# Nanobody mutations against phosphoglycolate phosphatase

How can one binder suit greasy side chains, exposed backbone and charged groups at once? This site on phosphoglycolate phosphatase from Synergistota presents all three across its helices and loops, and covering a polar group costs it hydrogen bonds to water.

Target sequence: MTIECVIFDFDMTLVDSSYAVTESMNRVAEKEGLPGVTREDVLSVIGIPIRESWEKIWGRFEESWLTDFRAGFSQQEYAGILPFPGTVRVLEELSTRGVRLGIASNRQKPAPPLQVLKLDGYFDSVVGMDDVERGKPAPDMILKGMSDLGGRPDTTLFVGDTADDMAAGRSAGIRPVGLTTGFFTPEVLYSAGAWRVFDSVEDVLSLFEPGATACD

Starting nanobody: QVQLVESGGGVVQPGRSLRLSCAASGFTSISFYMGWYRQAPGKQRELVASILWLVGSTNYADSVKGRFTISRDNSKNTMYLQMNSLKPEDTAVYYCARWSILSILRGDDEIYWGQGTQVTVSS

Backbone model:
Amino acid sequence: MTIECVIFDFDMTLVDSSYAVTESMNRVAEKEGLPGVTREDVLSVIGIPIRESWEKIWGRFEESWLTDFRAGFSQQEYAGILPFPGTVRVLEELSTRGVRLGIASNRQKPAPPLQVLKLDGYFDSVVGMDDVERGKPAPDMILKGMSDLGGRPDTTLFVGDTADDMAAGRSAGIRPVGLTTGFFTPEVLYSAGAWRVFDSVEDVLSLFEPGATACD
Amino acid sequence: QVQLVESGGGVVQPGRSLRLSCAASGFTSISFYMGWYRQAPGKQRELVASILWLVGSTNYADSVKGRFTISRDNSKNTMYLQMNSLKPEDTAVYYCARWSILSILRGDDEIYWGQGTQVTVSS
Repeated sequence: MTIECVIFDFDMTLVDSSYAVTESMNRVAEKEGLPGVTREDVLSVIGIPIRESWEKIWGRFEESWLTDFRAGFSQQEYAGILPFPGTVRVLEELSTRGVRLGIASNRQKPAPPLQVLKLDGYFDSVVGMDDVERGKPAPDMILKGMSDLGGRPDTTLFVGDTADDMAAGRSAGIRPVGLTTGFFTPEVLYSAGAWRVFDSVEDVLSLFEPGATACD
Repeated sequence: QVQLVESGGGVVQPGRSLRLSCAASGFTSISFYMGWYRQAPGKQRELVASILWLVGSTNYADSVKGRFTISRDNSKNTMYLQMNSLKPEDTAVYYCARWSILSILRGDDEIYWGQGTQVTVSS
């Protein structure tokens, strides 16, 4: 069996969005005279609500800090978005093999950040929340992406990093591939319906070896 | 309309039990925690117990370990808190809460709250 189409989530799948969060927190820290934070600090509080996270990091929380964080995050979020190591290589390799590529993202419009990062040329389908009635975990954007690419369920993969991504793939009738590049453990991803789980977007290429998809 | 509705509070004597329920509706994501917070008079709200909904893993505050059990029923979209061996210091308003695993990354308003249910433990 041959994989002809791959649809990707964007954030924490192809690009590391945690730098944008870190930058926005550091803007708040500079304005308020708080200690600066590292990306590792941000990662250490995943799964903790923002108030408790900031109490852990800074020792206290003020509502005005959250307001400022959201305003800054909204205005400049693309400045801190970086491709993961291996993202460009995977897109190049799949394109060279004639695999059709798409994006299915819960961002309203994923095309602008793709253009800023110069990744838009790889994709024949770019689907965001503005293009569908329901976002992930509903299957809507994956089904639209597969239709745009002329794909079939048995030859299309969806690659994402969240439990909602795995559920969306299953609901769309295609095999979801989970990545631990986000903040979900293999246990959570498999419980949500992942077919395979990898630690790097580059590992997706292993699915293109002979016999890799012969048995589910 | 997202909504969390608590029930099961009341007045009980020390050493007795209560079971709290929280019915959730209007949510679409499956990537979330639910939990119980409590706020005693004059004190800050504290997290008592939490459950990672999809896999069912739980966490408890030290003050309630061994006495309280959080659980969920996926078919009813309902979380429970079984509170055994209640003490006067457990007296508080108990709040159901729900938050995204990814709340800090998305900058979302990350905690949805119920209205609270009173638990009073007194002789």

All structures and outcomes here are computed, and none has been confirmed by experiment. Numbering runs sequentially along each chain rather than by an antibody scheme. Residues belong to the nanobody unless marked as the target's. Each variant is made from, and compared with, the current lead.

## I30L + S31D

Is the interaction with the target likely to be reinforced by I30L + S31D?

Prediction: Yes, greatly, and this becomes the current lead. In CDR1, L30 keeps the backbone hydrogen bond to target D164. D31 gives up serine's bond to that residue's side chain but hydrogen-bonds to target T162 and the backbone of target A163 and D164. Hydroxyl and backbone NH groups suit a carboxylate, perhaps offsetting the nearby negative charge of target D164, though neither mutation is tested alone.

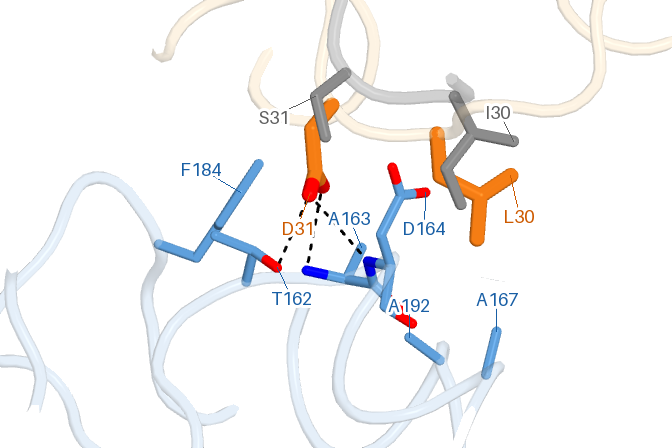
S31D and I30L beside target T162, A163 and D164, with old side chains gray, new ones orange and target residues blue. Dashes in these pictures mark polar contacts in a single prediction; a bond that most other predictions lack is treated as absent in the text.

## D31V + V55W + R106I

What, briefly, is the binding consequence of D31V + V55W + R106I?

Prediction: Steep decline. No reliable complex emerges. Valine cannot make D31's side-chain hydrogen bonds, and tryptophan may crowd target F184, where V55 of CDR2 rests. R106 in CDR3 has little contact to lose, but the blame cannot be divided.

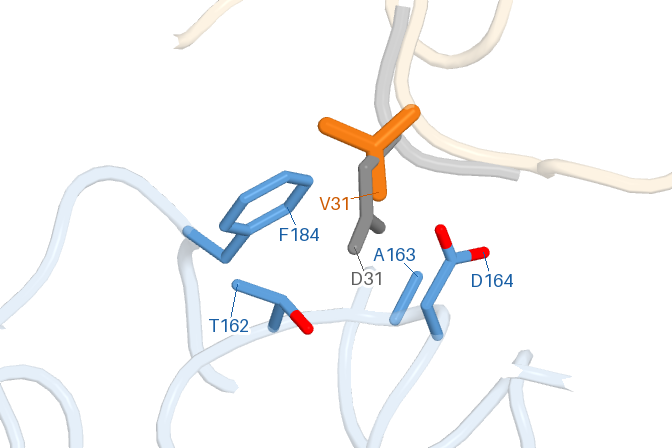
D31V beside target T162, A163, D164 and F184.

## L52F + I101Y

Does L52F + I101Y compromise binding?

Prediction: It doesn't; it strengthens it, and both mutations carry forward. In CDR2, L52 has no lasting contact, whereas F52 reaches target F183 and F184. In CDR3, Y101 retains isoleucine's packing on those rings, adds target T162 and hydrogen-bonds to target D161. Together they plausibly build an aromatic cluster.

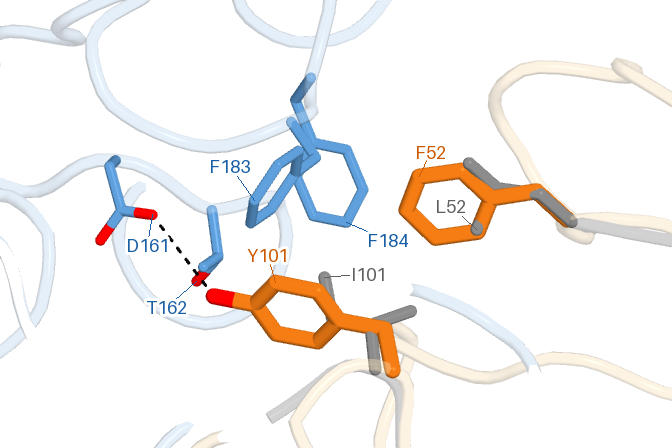
I101Y and L52F with target D161, T162, F183 and F184.

## F52V + Y101V

Is F52V + Y101V likely to reinforce the interaction?

Prediction: No, it is likely to undermine it severely. V52 falls out of contact, and V101 keeps only target F184, losing the bond to target D161. Valine appears too short to replace these rings.

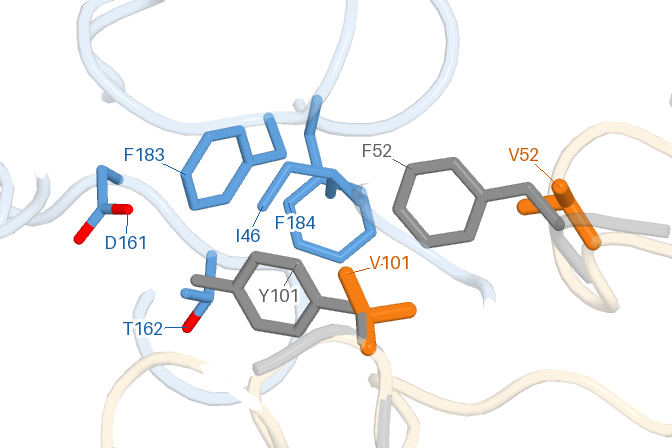
Y101V and F52V near target D161, F183 and F184.

## D31F + W99F + Y101F

How would you sum up the effect of D31F + W99F + Y101F on binding?

Prediction: Sharp decline, with no dependable placement on the target. Each phenylalanine removes hydrogen-bonding groups: D31's to target T162 through D164, W99's to the target G47 backbone, and Y101's to target D161. Any of these losses could contribute.

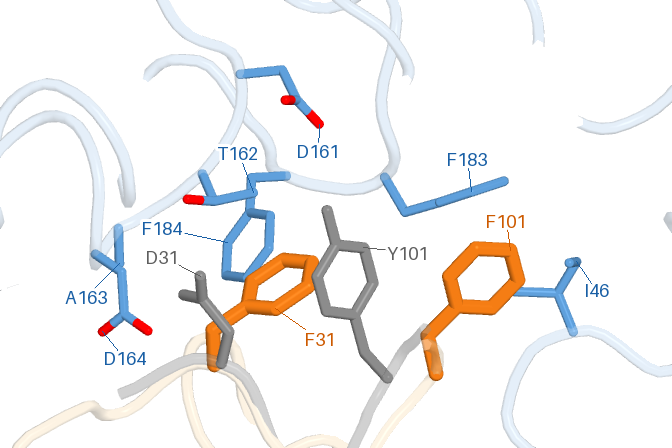
D31F and Y101F laid onto the earlier design's pose, near target D161, T162 and D164.

## Y101P + I104W + D109E

Is binding compromised by Y101P + I104W + D109E?

Prediction: Yes, it is compromised. In CDR3, I104 touches only target I46, while W104 reaches a hydrophobic pocket including target V21, M25, V45 and W54. However, P101 keeps only target F184, and E109 trades a salt bridge with target R70 for contact with target I50. These losses may outweigh the added packing.

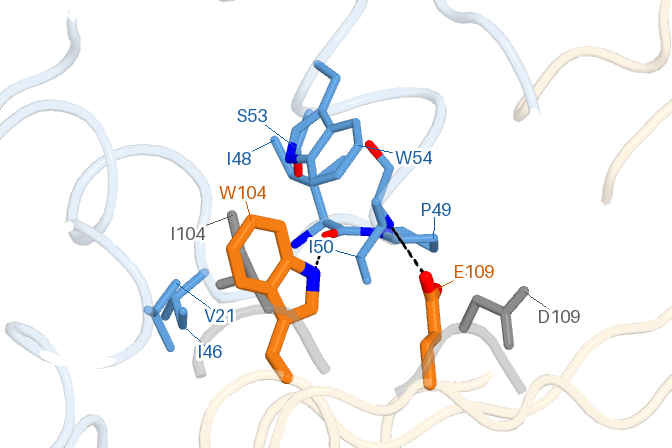
I104W and D109E with target V21, I46, I50 and W54.

## F52N + R106L

Is the interaction likely to be reinforced by F52N + R106L?

Prediction: No, likely undermined. The small, polar N52 loses target F183 and F184. Position 106 makes no lasting contact either way, so the missing ring is the likelier cause.

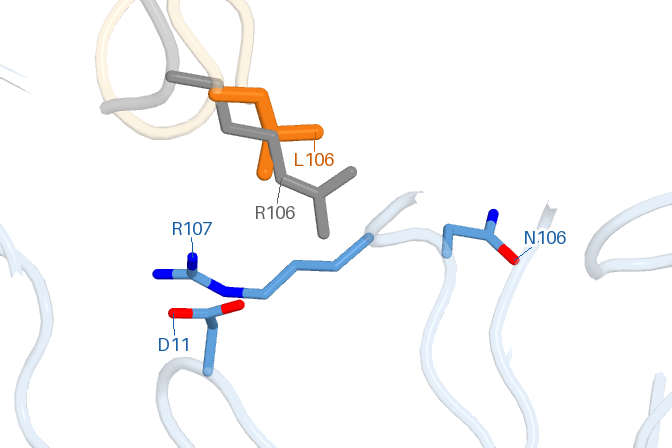
R106L with target D11, N106 and R107.

## I104Y

Which verdict describes the binding consequence of I104Y?

Prediction: Improvement. This becomes the current lead. Y104 keeps isoleucine's contact with target I46, adds target V21, M25, V45, I50 and S53, and hydrogen-bonds to target W54. A ring with a polar tip seems to suit this pocket, and here the gain belongs to a single mutation.

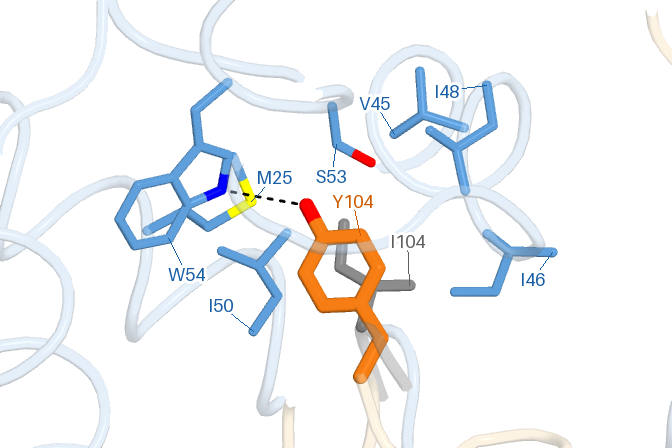
I104Y among target M25, V45, I50, S53 and W54.

## S29W + Y104L

Does S29W + Y104L compromise binding?

Prediction: Yes, badly. In CDR1, W29 loses serine's hydrogen bond to target D164 and only grazes the surface. L104 retains just target V21 in the pocket, and Y101 loses its bonds to target D161 and F183. Either mutation could be responsible.

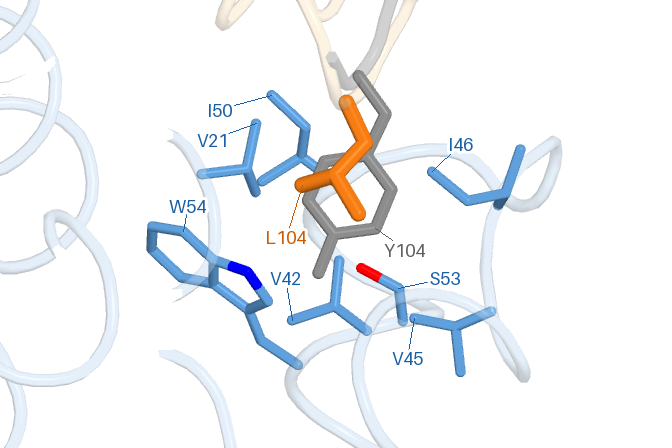
Y104L among target V21, V45, I50 and W54.

## Y33A + Y104I + L105F

Is Y33A + Y104I + L105F likely to reinforce the interaction?

Prediction: Yes, and all three carry forward. A33 in CDR1 still touches target G47, while I104 keeps only target M25 and V45. F105 retains leucine's contacts with target V21 and I46 and exchanges target M12 for target S17, S18 and F183.

Nearby, Y101 loses its bonds to target D161 and F183 but pairs backbone to backbone with target G47, and S103 bonds to the target I48 backbone. The new ring and backbone bonds may together repay the loss of Y104.

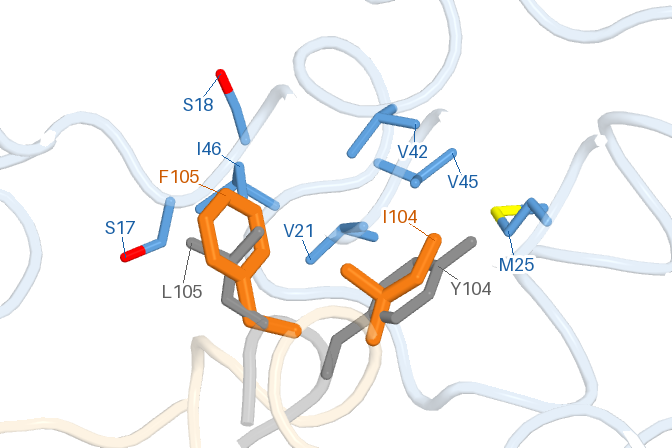
Y104I and L105F with target S17, S18, V21, M25 and V45.

## L30I + W99F + D108E

In brief, what does L30I + W99F + D108E do to binding?

Prediction: Large decline. I30 keeps leucine's contacts, and position 108 in CDR3 stays peripheral. F99 still lies against target P49 but lacks the indole NH that bonds to the target G47 backbone, making it the main suspect among three conservative-looking mutations.

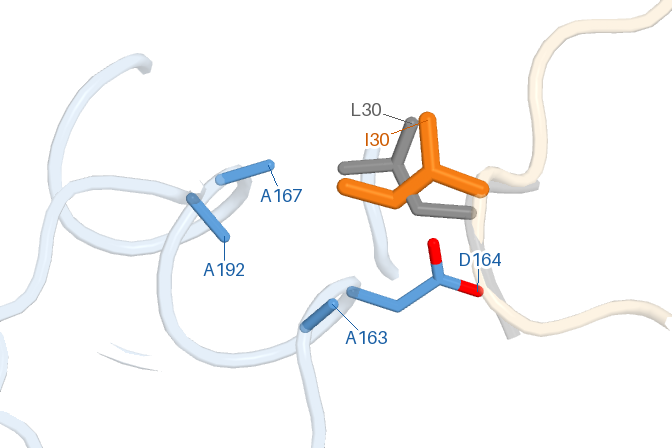
L30I near target A163, D164 and A167.

## T28N + W99Q

Is binding compromised by T28N + W99Q?

Prediction: Yes, severely. Position 28 in CDR1 only brushes target P137 either way. Q99 touches target P49 but loses the bond to target G47. The nanobody shifts, and Y101 and S103 lose their bonds to the target backbone, suggesting that W99 positions CDR3.

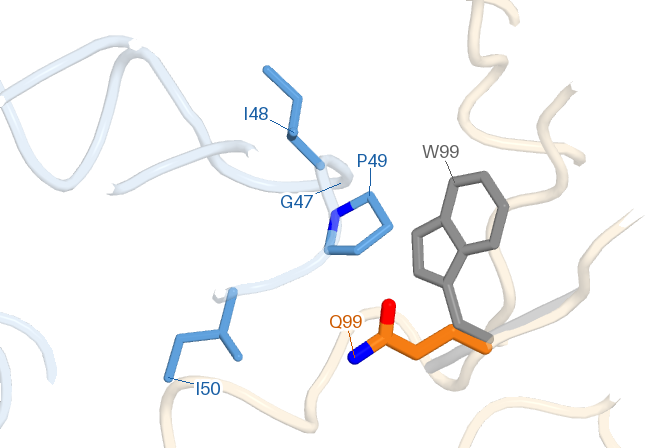
W99Q beside target G47, I48, P49 and I50.

## L102I + S103T

Is the interaction likely to be reinforced by L102I + S103T?

Prediction: No, likely left about as is, so the current lead stays. In CDR3, I102 meets target F183 as leucine does. T103 keeps serine's bond to the target I48 backbone and loses the one to target I50, apparently at little cost.

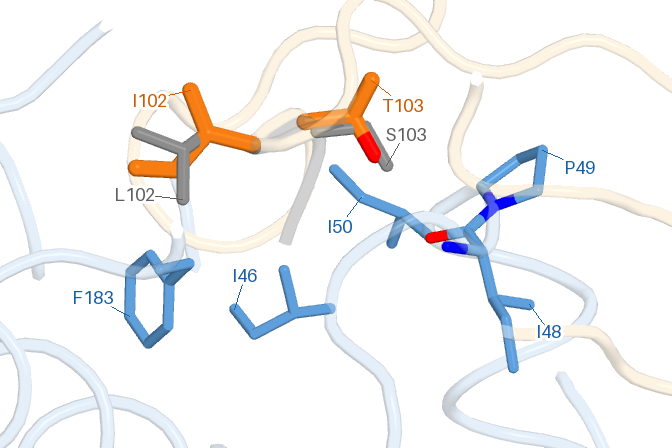
S103T and L102I with target I48, I50 and F183.

## G107A + D108N

What is the binding consequence of G107A + D108N?

Prediction: Negligible. Neither mutation is kept. A107 preserves glycine's backbone bond to target R70 and adds contact with target F69, while N108, like aspartate, scarcely reaches the target. This edge of CDR3 seems to tolerate small changes.

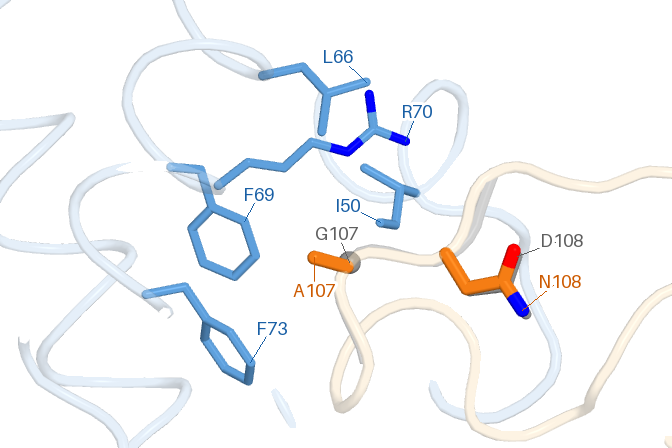
G107A and D108N near target I50, F69 and R70.

## D31S + A33R + F105L

Does D31S + A33R + F105L compromise binding?

Prediction: Yes, greatly. S31 keeps only target F184, losing the hydrogen bonds to target T162 through D164, and L105 lets go of target S17 and S18. R33 adds bulk and charge yet still touches only target G47. The lost contacts offer a plausible explanation without singling out one mutation.

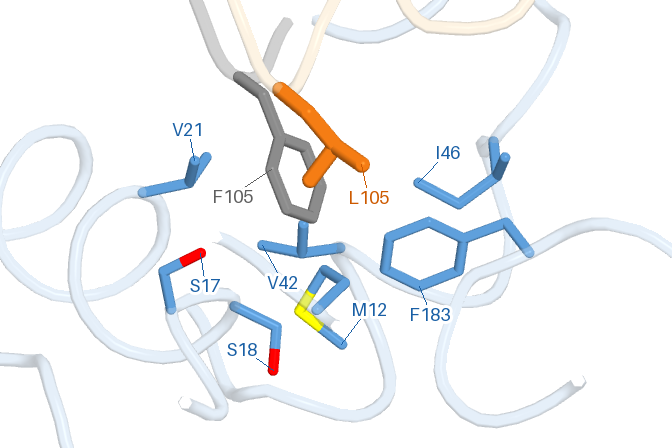
F105L among target S17, S18, V21, I46 and F183.

## S29Y + Y101W

Is S29Y + Y101W likely to reinforce the interaction?

Prediction: No, it is likely to undermine it heavily. With no trustworthy bound structure, new contacts cannot explain why. Larger rings may not fit where S29 bonds to target D164, or where Y101 sits against target I46, F183 and F184.

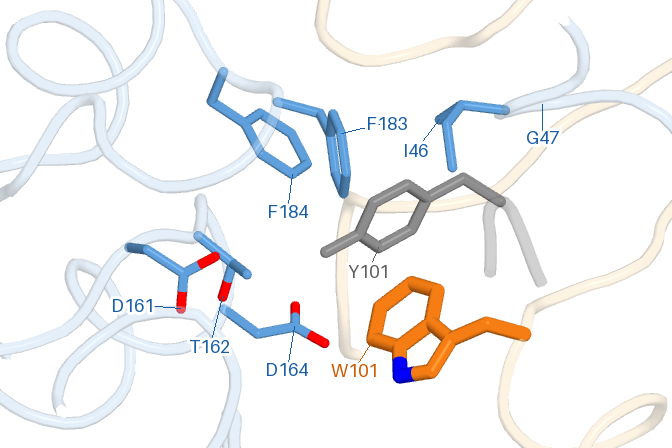
Y101W laid onto the earlier design's pose, near target I46, G47, F183 and F184.

## What this target wants from a binder

The best design is the start with I30L + S31D + Y33A + L52F + I101Y + L105F, and it is predicted to bind far better than the starting nanobody.

Final sequence: QVQLVESGGGVVQPGRSLRLSCAASGFTSLDFAMGWYRQAPGKQRELVASIFWLVGSTNYADSVKGRFTISRDNSKNTMYLQMNSLKPEDTAVYYCARWSYLSIFRGDDEIYWGQGTQVTVSS

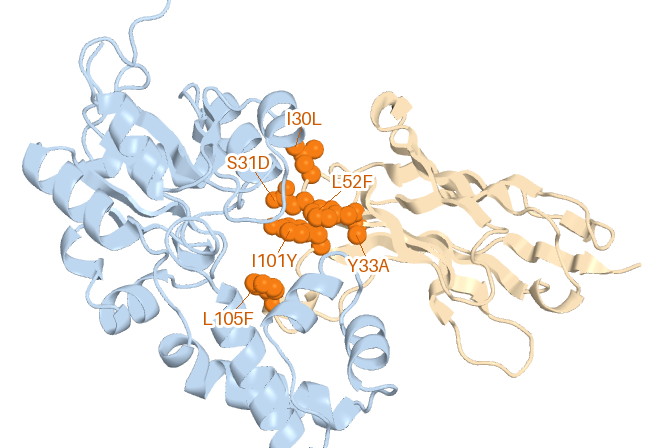
The whole final complex, with the target pale blue, the nanobody pale orange and side chains that differ from the start as orange spheres.

The predictions favor compact hydrogen-bonding side chains, S29 and D31, facing target T162 through D164. They favor aromatic F52 and Y101 against target F183 and F184, with F105 reaching target S17, S18 and V21. W99, Y101 and S103 hold the target backbone from G47 to I50, and D109 pairs with target R70. Tyrosine at 104 beats isoleucine when changed alone, but is untested alongside A33 and F105.

Conservative changes at 102, 103, 107 and 108 appear tolerated. Although most evidence comes from combined mutations, the predictions argue against replacing W99, putting small side chains at 52 or 101, making 31 hydrophobic, or placing a large ring at 29.